A binding site made mostly of hydrophobic side chains poses a problem of fit: a partner must cover the nonpolar surface without crowding it, while accommodating the polar groups nearby. Here that site spans helix, strand and loop residues of a bacterial putative restriction endonuclease domain-containing protein, and the binder is a nanobody. All structures and binding outcomes described are computed, not measured.

Target sequence: MSPLLESPAQTPIRFKLQPVLRLNDDQLFDLCQLNRDLRIERSAEGELLIMSPTGSEAGARNSSLTGQLWFWNRTLGLGRTFDSSAGFVLPDGAMRSPDAAWIRRERWDALSAEQRQKFAPLPPDFVAELRSPSDLIADLKAKMQAYIDNGVTLGWLIDPQTRQVWIYRPNLPPELLQSPLSLSDPLLPGFVLDLGDIFTE

Starting nanobody: QVQLQESGGGLVQPGGSLRLSCAASGSTFIFFIMGWYRQVPGKERELVATIIGEDLAGFADSARGRFTISRGNAKNTVYLQMNNLKPEDTAVYYCWSLSVGEGVTETWGQGTQVTVSS

Predicted complex (target, then binder):
Amino acid sequence: MSPLLESPAQTPIRFKLQPVLRLNDDQLFDLCQLNRDLRIERSAEGELLIMSPTGSEAGARNSSLTGQLWFWNRTLGLGRTFDSSAGFVLPDGAMRSPDAAWIRRERWDALSAEQRQKFAPLPPDFVAELRSPSDLIADLKAKMQAYIDNGVTLGWLIDPQTRQVWIYRPNLPPELLQSPLSLSDPLLPGFVLDLGDIFTE
Amino acid sequence: QVQLQESGGGLVQPGGSLRLSCAASGSTFIFFIMGWYRQVPGKERELVATIIGEDLAGFADSARGRFTISRGNAKNTVYLQMNNLKPEDTAVYYCWSLSVGEGVTETWGQGTQVTVSS
């Protein structure tokens, strides 16, 4: 006789609403605004993906990631940076909130004022995902591939638990880096992400 | 721990009405989504009606126009009003909720039988 076990909160709760209820982007945005203590996304199939809040240590790592990206971008002004509170509607219909994102200046400037106020209706040029203890690596890898399939040009999946980084680029298999000290890519000229504080125990 | 208790099921003739209710109890929680699924033996549960927040409601095509969903005054209760019932509405009806408290919790009720038969 086995005890009843509750699964750890390591995966999003997936709630299939369609066809019973179809949320448009404005309704989804309002739902997210009313539930700021939740991380809510929408899959390409229209499912709500509801994730547990980020822990304090993961929050500190996120701050280092987004802070470094923001500081770099401020210097040359080549684009616009975003943290996990921004949402992007992708061509396949998903709405995602990567831990960090960057969009080229010309692409961001082409949006109307209305488009900038809610979910931005485009894939970022760059995304990064920082694995938290509650995340399953396989789910994050699928999410990273979906970003690339939707037009993201560069993705970094950063796993502090294993000190691994997976680099995603169009038309290439993901590249694994083991215990790198830093990350860079020509898409982000002059940016060198220092992984020291992110990989701190 | 959140618990859901359904009531209001039973036997009814075609064309009749039933009102199902689902009362939530337990420790600290805020109901984010509540809804009703139904299950016919040998088939998967299907979402029949859901309500998000106070008034954002949706219904399966088989229920649209005949069923309504509402929250009670205490907001820990949800009602499914089922009118013009048909034999194909016969199923076990389950209350379901997604609640927010110290974390995100999915909870199912024990089910209540609805039988529509002459």
């Amino acid at each position: 006789m086995s005890p009843l076990l509750e699964s750890p909160a390591q995966t999003p709760i997936r709630f299939k609403l369609q066809p019973v209820l179809r949320l448009n982007d404005d309704q989804l945005f309002d739902l997210c605004q009313l539930n700021r203590d939740l991380r809510i996304e929408r899959s390409a199939e229209g499912e709500l993906l509801i994730m547990s809040p980020t822990g304090s240590e993961a929050g500190a790592r996120n701050s280092s990631l987004t802070g470094q990206l923001w500081f770099w971008n401020r210097t040359l002004g080549l684009g616009r940076t975003f943290d996990s509170s921004a949402g992007f509607v992708l061509p396949d219909g998903a709405m995602r909130s990567p831990d960090a994102a960057w969009i080229r200046r010309e692409r961001w400037d082409a949006l109307s004022a209305e488009q900038r106020q809610k979910f931005a209706p485009l894939p970022p040029d760059f995304v990064a995902e920082l694995r938290s203890p509650s995340d399953l690596i396989a789910d994050l890898k699928a999410k990273m591939q979906a970003y690339i399939d939707n037009g993201v040009t560069l993705g970094w999946l950063i796993d502090p638990q294993t000190r691994q980084v997976w680099i995603y680029r169009p038309n290439l298999p993901p590249e694994l880096l083991q215990s790198p000290l830093s990350l860079s890519d020509p898409l982000l000229p002059g940016f060198v992400l220092d992984l020291g504080d992110i990989f701190t125990e | 721990q959140v618990q859901l208790q359904e009531s209001g099921g039973g036997l009814v003739q075609p064309g009749g009405s039933l009102r199902l209710s689902c009362a939530a109890s337990g420790s600290t929680f805020i109901f984010f989504i509540m809804g009703w699924y139904r299950q016919v033996p040998g088939k998967e549960r299907e979402l029949v009606a859901t309500i998000i927040g106070e008034d954002l409601a949706g219904f399966a095509d088989s229920a649209r126009g005949r069923f309504t969903i509402s929250r009670g005054n205490a907001k820990n209760t949800v009602y499914l009003q089922m009118n013009n019932l048909k034999p194909e509405d016969t199923a076990v009806y389950y209350c379901w909720s997604l609640s927010v408290g110290e974390g995100v919790t999915e909870t199912w009720g024990q089910g209540t039988q609805v039988t529509v038969s002459s």

Residues are numbered sequentially along each chain, not by an antibody scheme. The nanobody approaches with its three binding loops, CDR1, CDR2 and CDR3, and with framework residue Leu47. Each variant is built from and compared with the reference, the best design so far.

Isoleucine in place of Phe59, in CDR2, raises predicted affinity. The phenylalanine forms a backbone-to-backbone hydrogen bond with target Val20, whereas isoleucine only grazes that residue, so the contacts do not explain the gain. This variant becomes the reference.

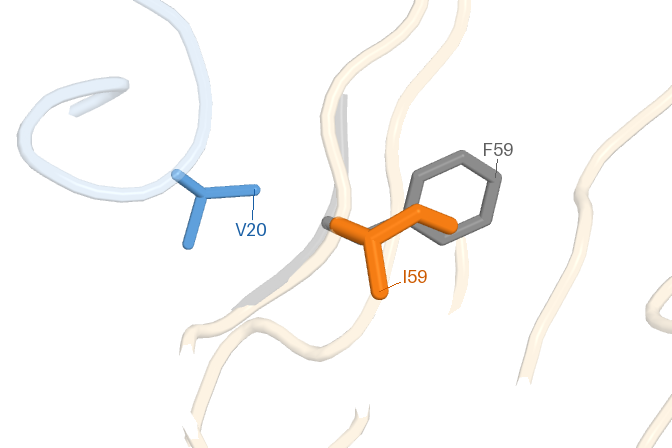
Binder Phe59 (gray) and its replacement isoleucine (orange), beside target Val20 (blue). These views use one predicted model apiece and draw its polar contacts as dashes; the text counts only contacts that most of the models share.

Tryptophan in place of Phe32 in CDR1, with serine for Thr50 and threonine for Ile59 in CDR2, seems to hurt predicted binding greatly. Phe32 lies against target Leu31, Asn35, Ile40 and Ile50, where a larger ring may not fit. However, the variant has no reliable pose, and no mutation can be singled out.

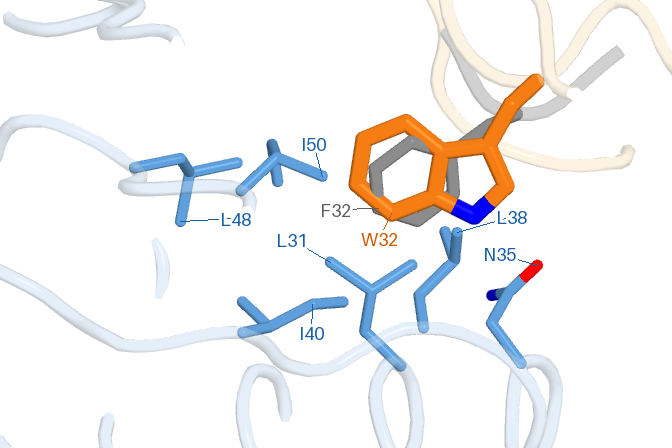
Tryptophan in place of Phe32, among target Leu31, Asn35, Ile40 and Ile50.

The variant with isoleucine in place of Phe32, asparagine for Gly53 in CDR2 and phenylalanine for Val100 in CDR3 is predicted to bind more tightly. Ile32 makes only light contact and Asn53 none that persists. Phe100 extends valine's contact with target Leu38 to Asp37 and Pro53. Its broad ring may help, though its contribution is not isolated. All three mutations are carried forward.

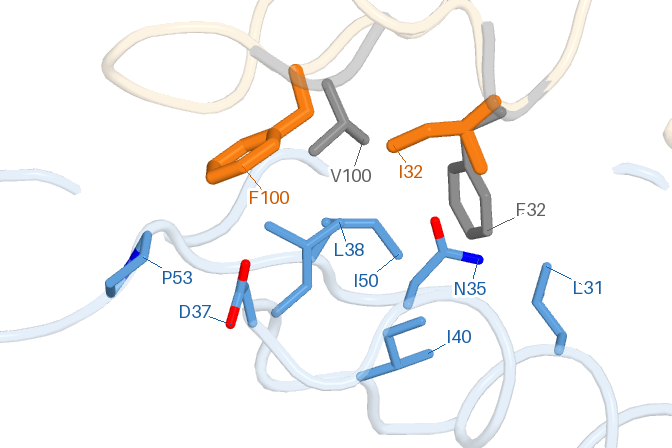
Isoleucine for Phe32 and phenylalanine for Val100, with target Leu31, Asn35, Asp37, Leu38 and Pro53.

In the model, leucine in place of Val104, in CDR3, looks like a step backward. Both side chains rest on target strand residues Ile13, Ile50 and Met51. Leucine also reaches target Leu38 but loses the backbone hydrogen bond to target Ser52, suggesting that its length unseats the loop.

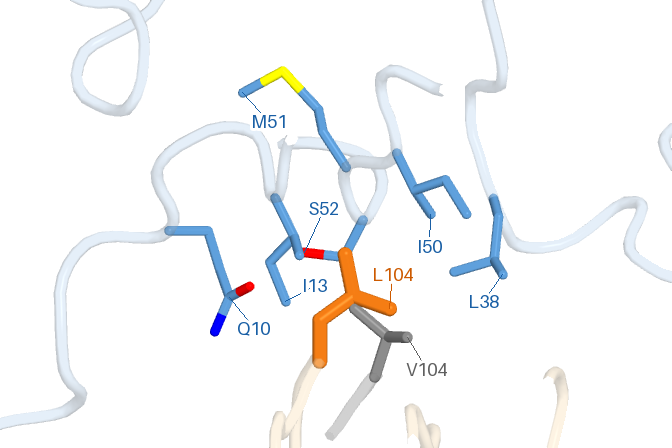
Leucine in place of Val104, near target Ile13, Leu38, Ile50, Met51 and Ser52.

Serine in place of Glu102, in CDR3, leaves predicted affinity about unchanged. Neither residue steadily engages the target, so this charge appears dispensable, although neighbors lose packing against target Ser52 and Pro53. The reference keeps glutamate.

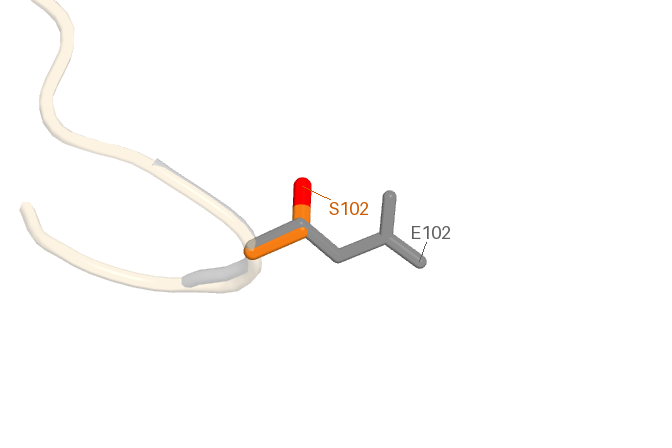
Serine in place of Glu102, with no target residue close enough to draw.

Leucine in place of both Ile52 (CDR2) and Val104, with phenylalanine restored for Ile59, appears to harm modelled binding severely. Leu52 adds target Leu31 to its contacts and Phe59 recovers its hydrogen bond, but the bond to target Ser52 disappears again. The substitutions at 59 and 104 have each compared poorly before, so Leu52 need not be responsible.

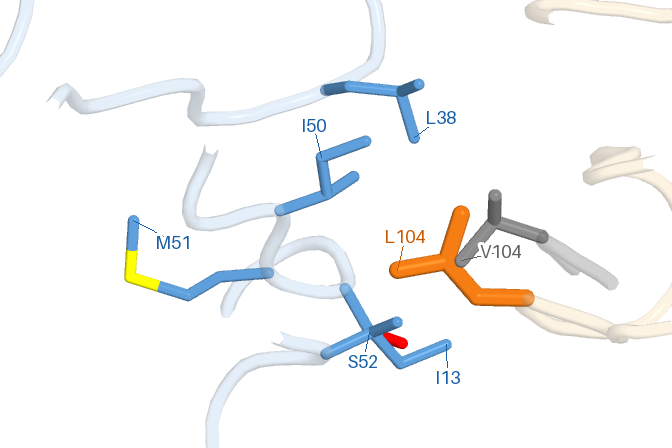
Leucine in place of Val104, beside target Ile13, Leu38, Ile50 and Ser52.

The variant with leucine in place of Gly58, in CDR2, is predicted to bind far less tightly. Glycine brushes target Val20 and Leu21, while the variant cannot be placed with confidence. There is probably little room here for a bulky side chain.

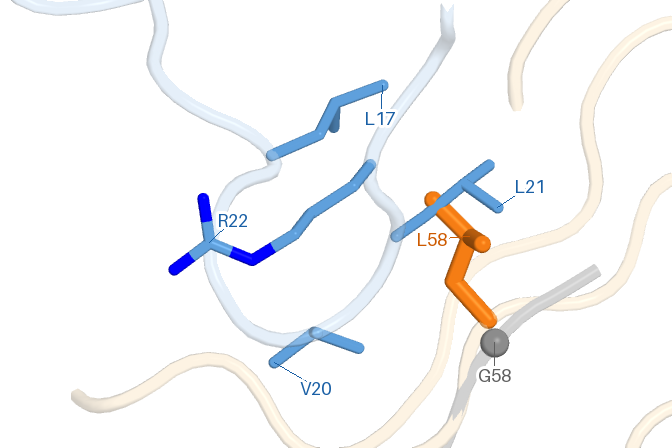
Leucine in place of Gly58, laid onto the earlier pose near target Leu17, Val20, Leu21 and Arg22.

Computationally, valine in place of Leu56, threonine for Ala57 and methionine for Gly58 look like a large setback. In the reference, this CDR2 segment meets target Val20, Leu21, Leu23 and Gln27; the variant has no dependable pose. Bulk at binder position 58 is again a plausible cause, though its neighbors may contribute.

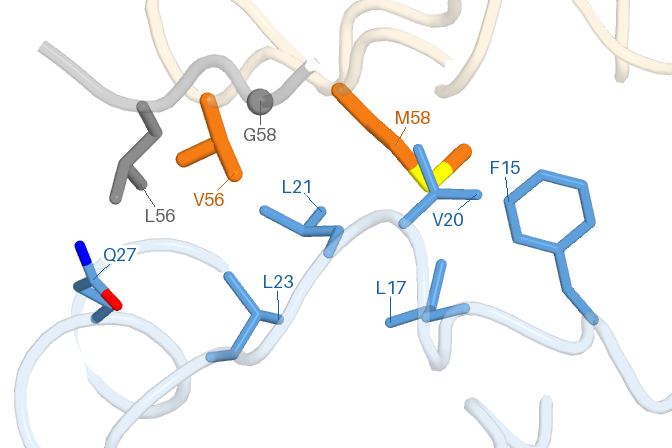
Methionine for Gly58 and valine for Leu56, with target Val20, Leu21, Leu23 and Gln27.

Alanine in place of Ser99, in CDR3, keeps expected affinity about the same. Neither has a lasting target contact, which suggests that the hydroxyl contributes little. The reference stands.

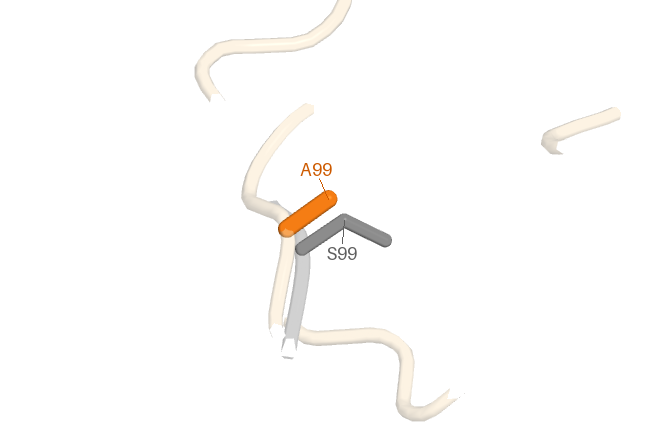
Alanine in place of Ser99, with no target residue near enough to show.

Phenylalanine in place of Leu98, in CDR3, seems to weaken predicted binding sharply. Leucine nestles against target Ile13, Phe15 and Ile50. The ring loses Ile13, and binder Val104 loses both its packing on target Ile50 and its hydrogen bond. A rigid aromatic group apparently fits these strands poorly.

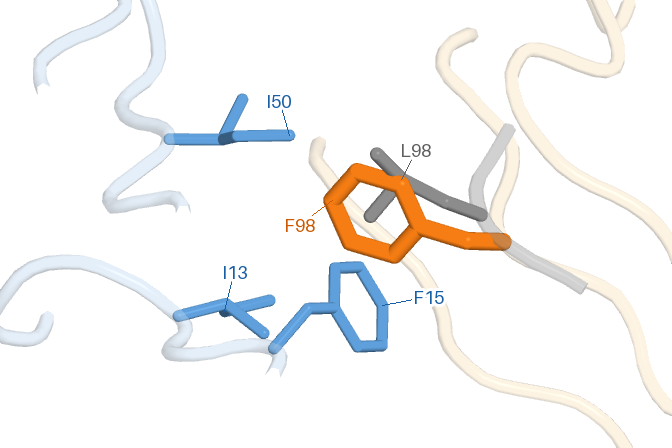
Phenylalanine in place of Leu98, with target Ile13, Phe15 and Ile50.

The variant with leucine in place of Thr50, valine for Ile59 and glutamine for Gly103 in CDR3 is predicted to bind less tightly. Leu50 adds target Phe15 and Val20 to threonine's partners, Leu17 and Leu21, while the other new residues touch only lightly. Binder Leu47 and Leu98 lose contacts, so the added packing may come at their expense.

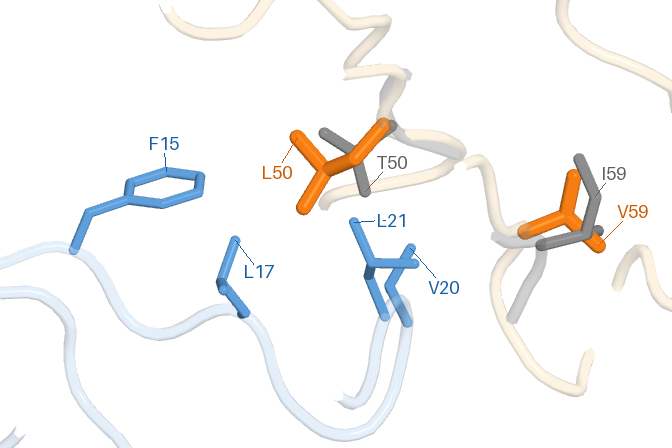
Leucine for Thr50 and valine for Ile59, with target Phe15, Leu17, Val20 and Leu21.

When modelled, threonine in place of Ile32, with isoleucine for both Leu98 and Val104, looks like a major downgrade. The pose shifts and Thr32 hydrogen-bonds to target Asn35. However, Ile98 retains only target Phe15, and Ile104 lacks the bond to target Ser52. The new polar contact seems insufficient to offset these losses.

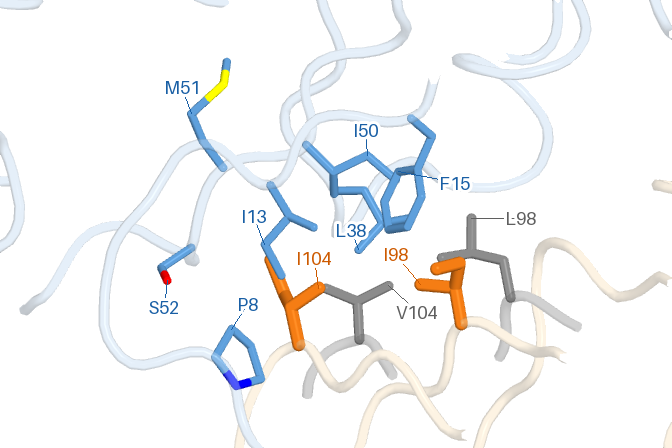
Isoleucine for both Val104 and Leu98, near target Ile13, Phe15, Ile50 and Ser52.

Threonine in place of Ile52 lowers predicted affinity. Isoleucine packs against target Leu21 and Leu23, whereas the smaller, polar threonine merely skims Leu21 and Leu31. Binder Asn53 gains a hydrogen bond to target Asn35, but the lost hydrophobic packing probably matters more.

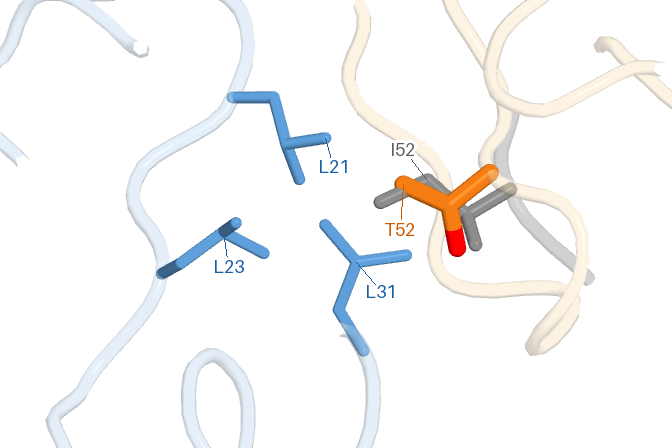
Threonine in place of Ile52, with target Leu21, Leu23 and Leu31.

Threonine in place of Glu54, in CDR2, seems to help predicted binding. Glutamate has no stable contact, but threonine settles against Asp30, Leu31 and Leu34 on the target helix. Its methyl group may suit the leucines, and removing a negative charge may ease the approach to the aspartate. This variant becomes the reference.

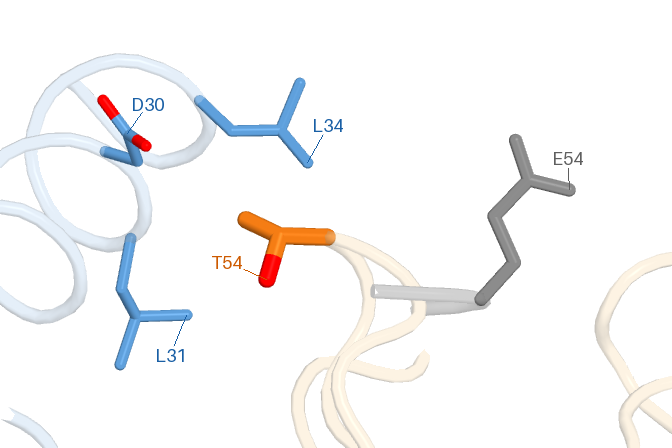
Threonine in place of Glu54, with the old binder laid onto the new pose beside target Asp30, Leu31 and Leu34.

The variant with glutamine in place of Val104 is expected to bind less tightly. Glutamine still covers target Ile13 and Ile50, but trades the hydrogen bond to target Ser52 for one to the backbone of Met51. As with leucine, a longer side chain seems to seat less well.

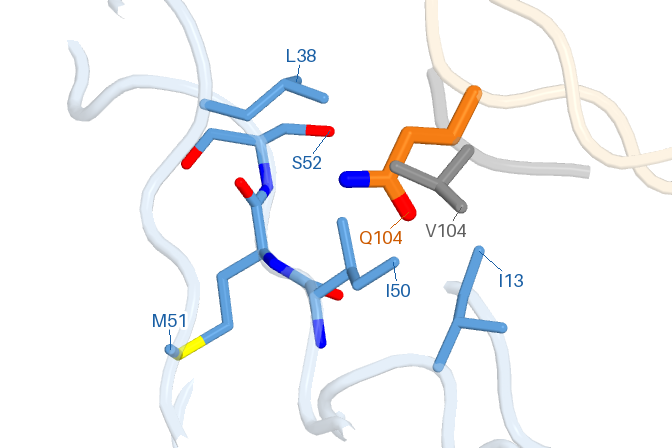
Glutamine in place of Val104, near target Ile13, Ile50, Met51 and Ser52.

In the calculation, valine in place of Ile33 (CDR1), isoleucine for Leu56 and valine for Phe100 look much worse. Val33 loses target Leu17, Ile56 exchanges target Leu21 for Leu23, and Val100 gives up target Asp37 and Pro53. Binder Val104 also loses its hydrogen bond. Reduced coverage is a likely cause, though the effects cannot be separated.

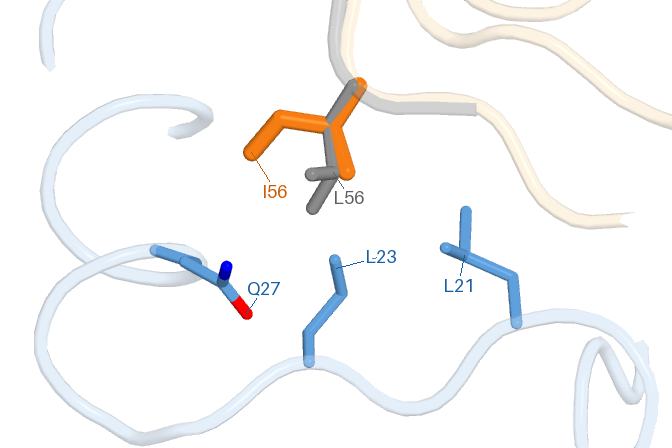
Isoleucine in place of Leu56, with target Leu21, Leu23 and Gln27.

Valine in place of Ala57 reduces computed affinity. Either residue only grazes target Leu21, so direct contact explains little. The cost may be indirect, since binder Ile33 loses target Leu17 and binder Leu56 loses target Leu21.

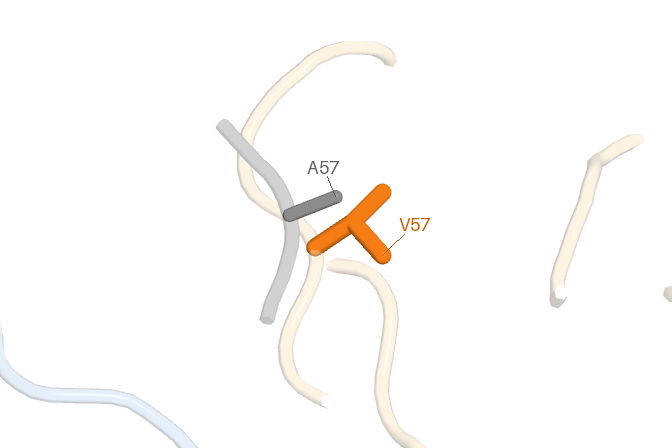
Valine in place of Ala57, with no target residue close enough to draw.

Tryptophan in place of Thr50 appears to damage predicted binding badly. Threonine fits against target Leu17 and Leu21, whereas the variant yields no trustworthy pose. The indole is probably too large for the space beside this target loop.

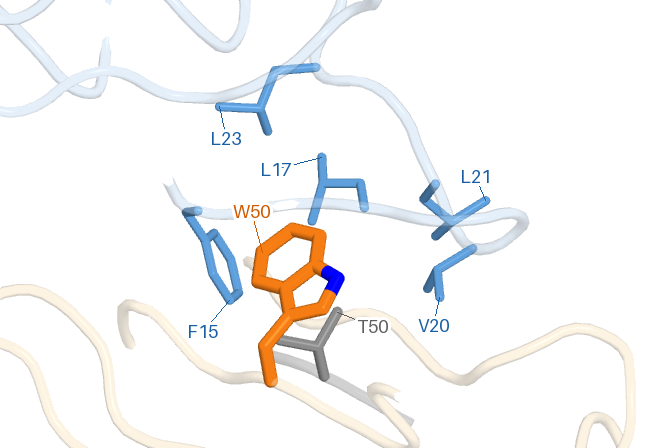
Tryptophan in place of Thr50, near target Phe15, Leu17, Val20, Leu21 and Leu23.

The best design overall carries Ile32, Asn53, Thr54, Ile59 and Phe100. It is predicted to bind far better than the starting nanobody, with a confidently modelled interface.

Final sequence: QVQLQESGGGLVQPGGSLRLSCAASGSTFIFIIMGWYRQVPGKERELVATIINTDLAGIADSARGRFTISRGNAKNTVYLQMNNLKPEDTAVYYCWSLSFGEGVTETWGQGTQVTVSS

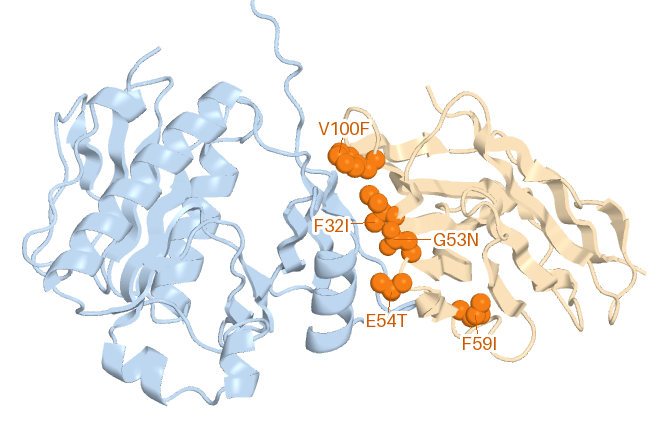
The final complex, with the target pale blue, the binder pale orange and side chains that differ from the start as orange spheres.

For this target, the predictions favor closely sized, mostly hydrophobic side chains. Against the target's strand residues Ile13, Phe15 and Ile50, they favor a binder cluster of Ile33, Trp96, aliphatic Leu98 and compact Val104, with the backbone hydrogen bond to target Ser52 preserved. An aromatic ring at binder position 100 appears to suit target Asp37, Leu38 and Pro53, although it is never tested alone. Along the target's leucine-rich loop and helix, they favor aliphatic residues at binder positions 52 and 56 and a small, neutral threonine at 54, with isoleucine preferred to phenylalanine at 59. They argue against added bulk at binder positions 50, 57 and 58, threonine at 52, a ring at 98, and side chains larger than valine at 104.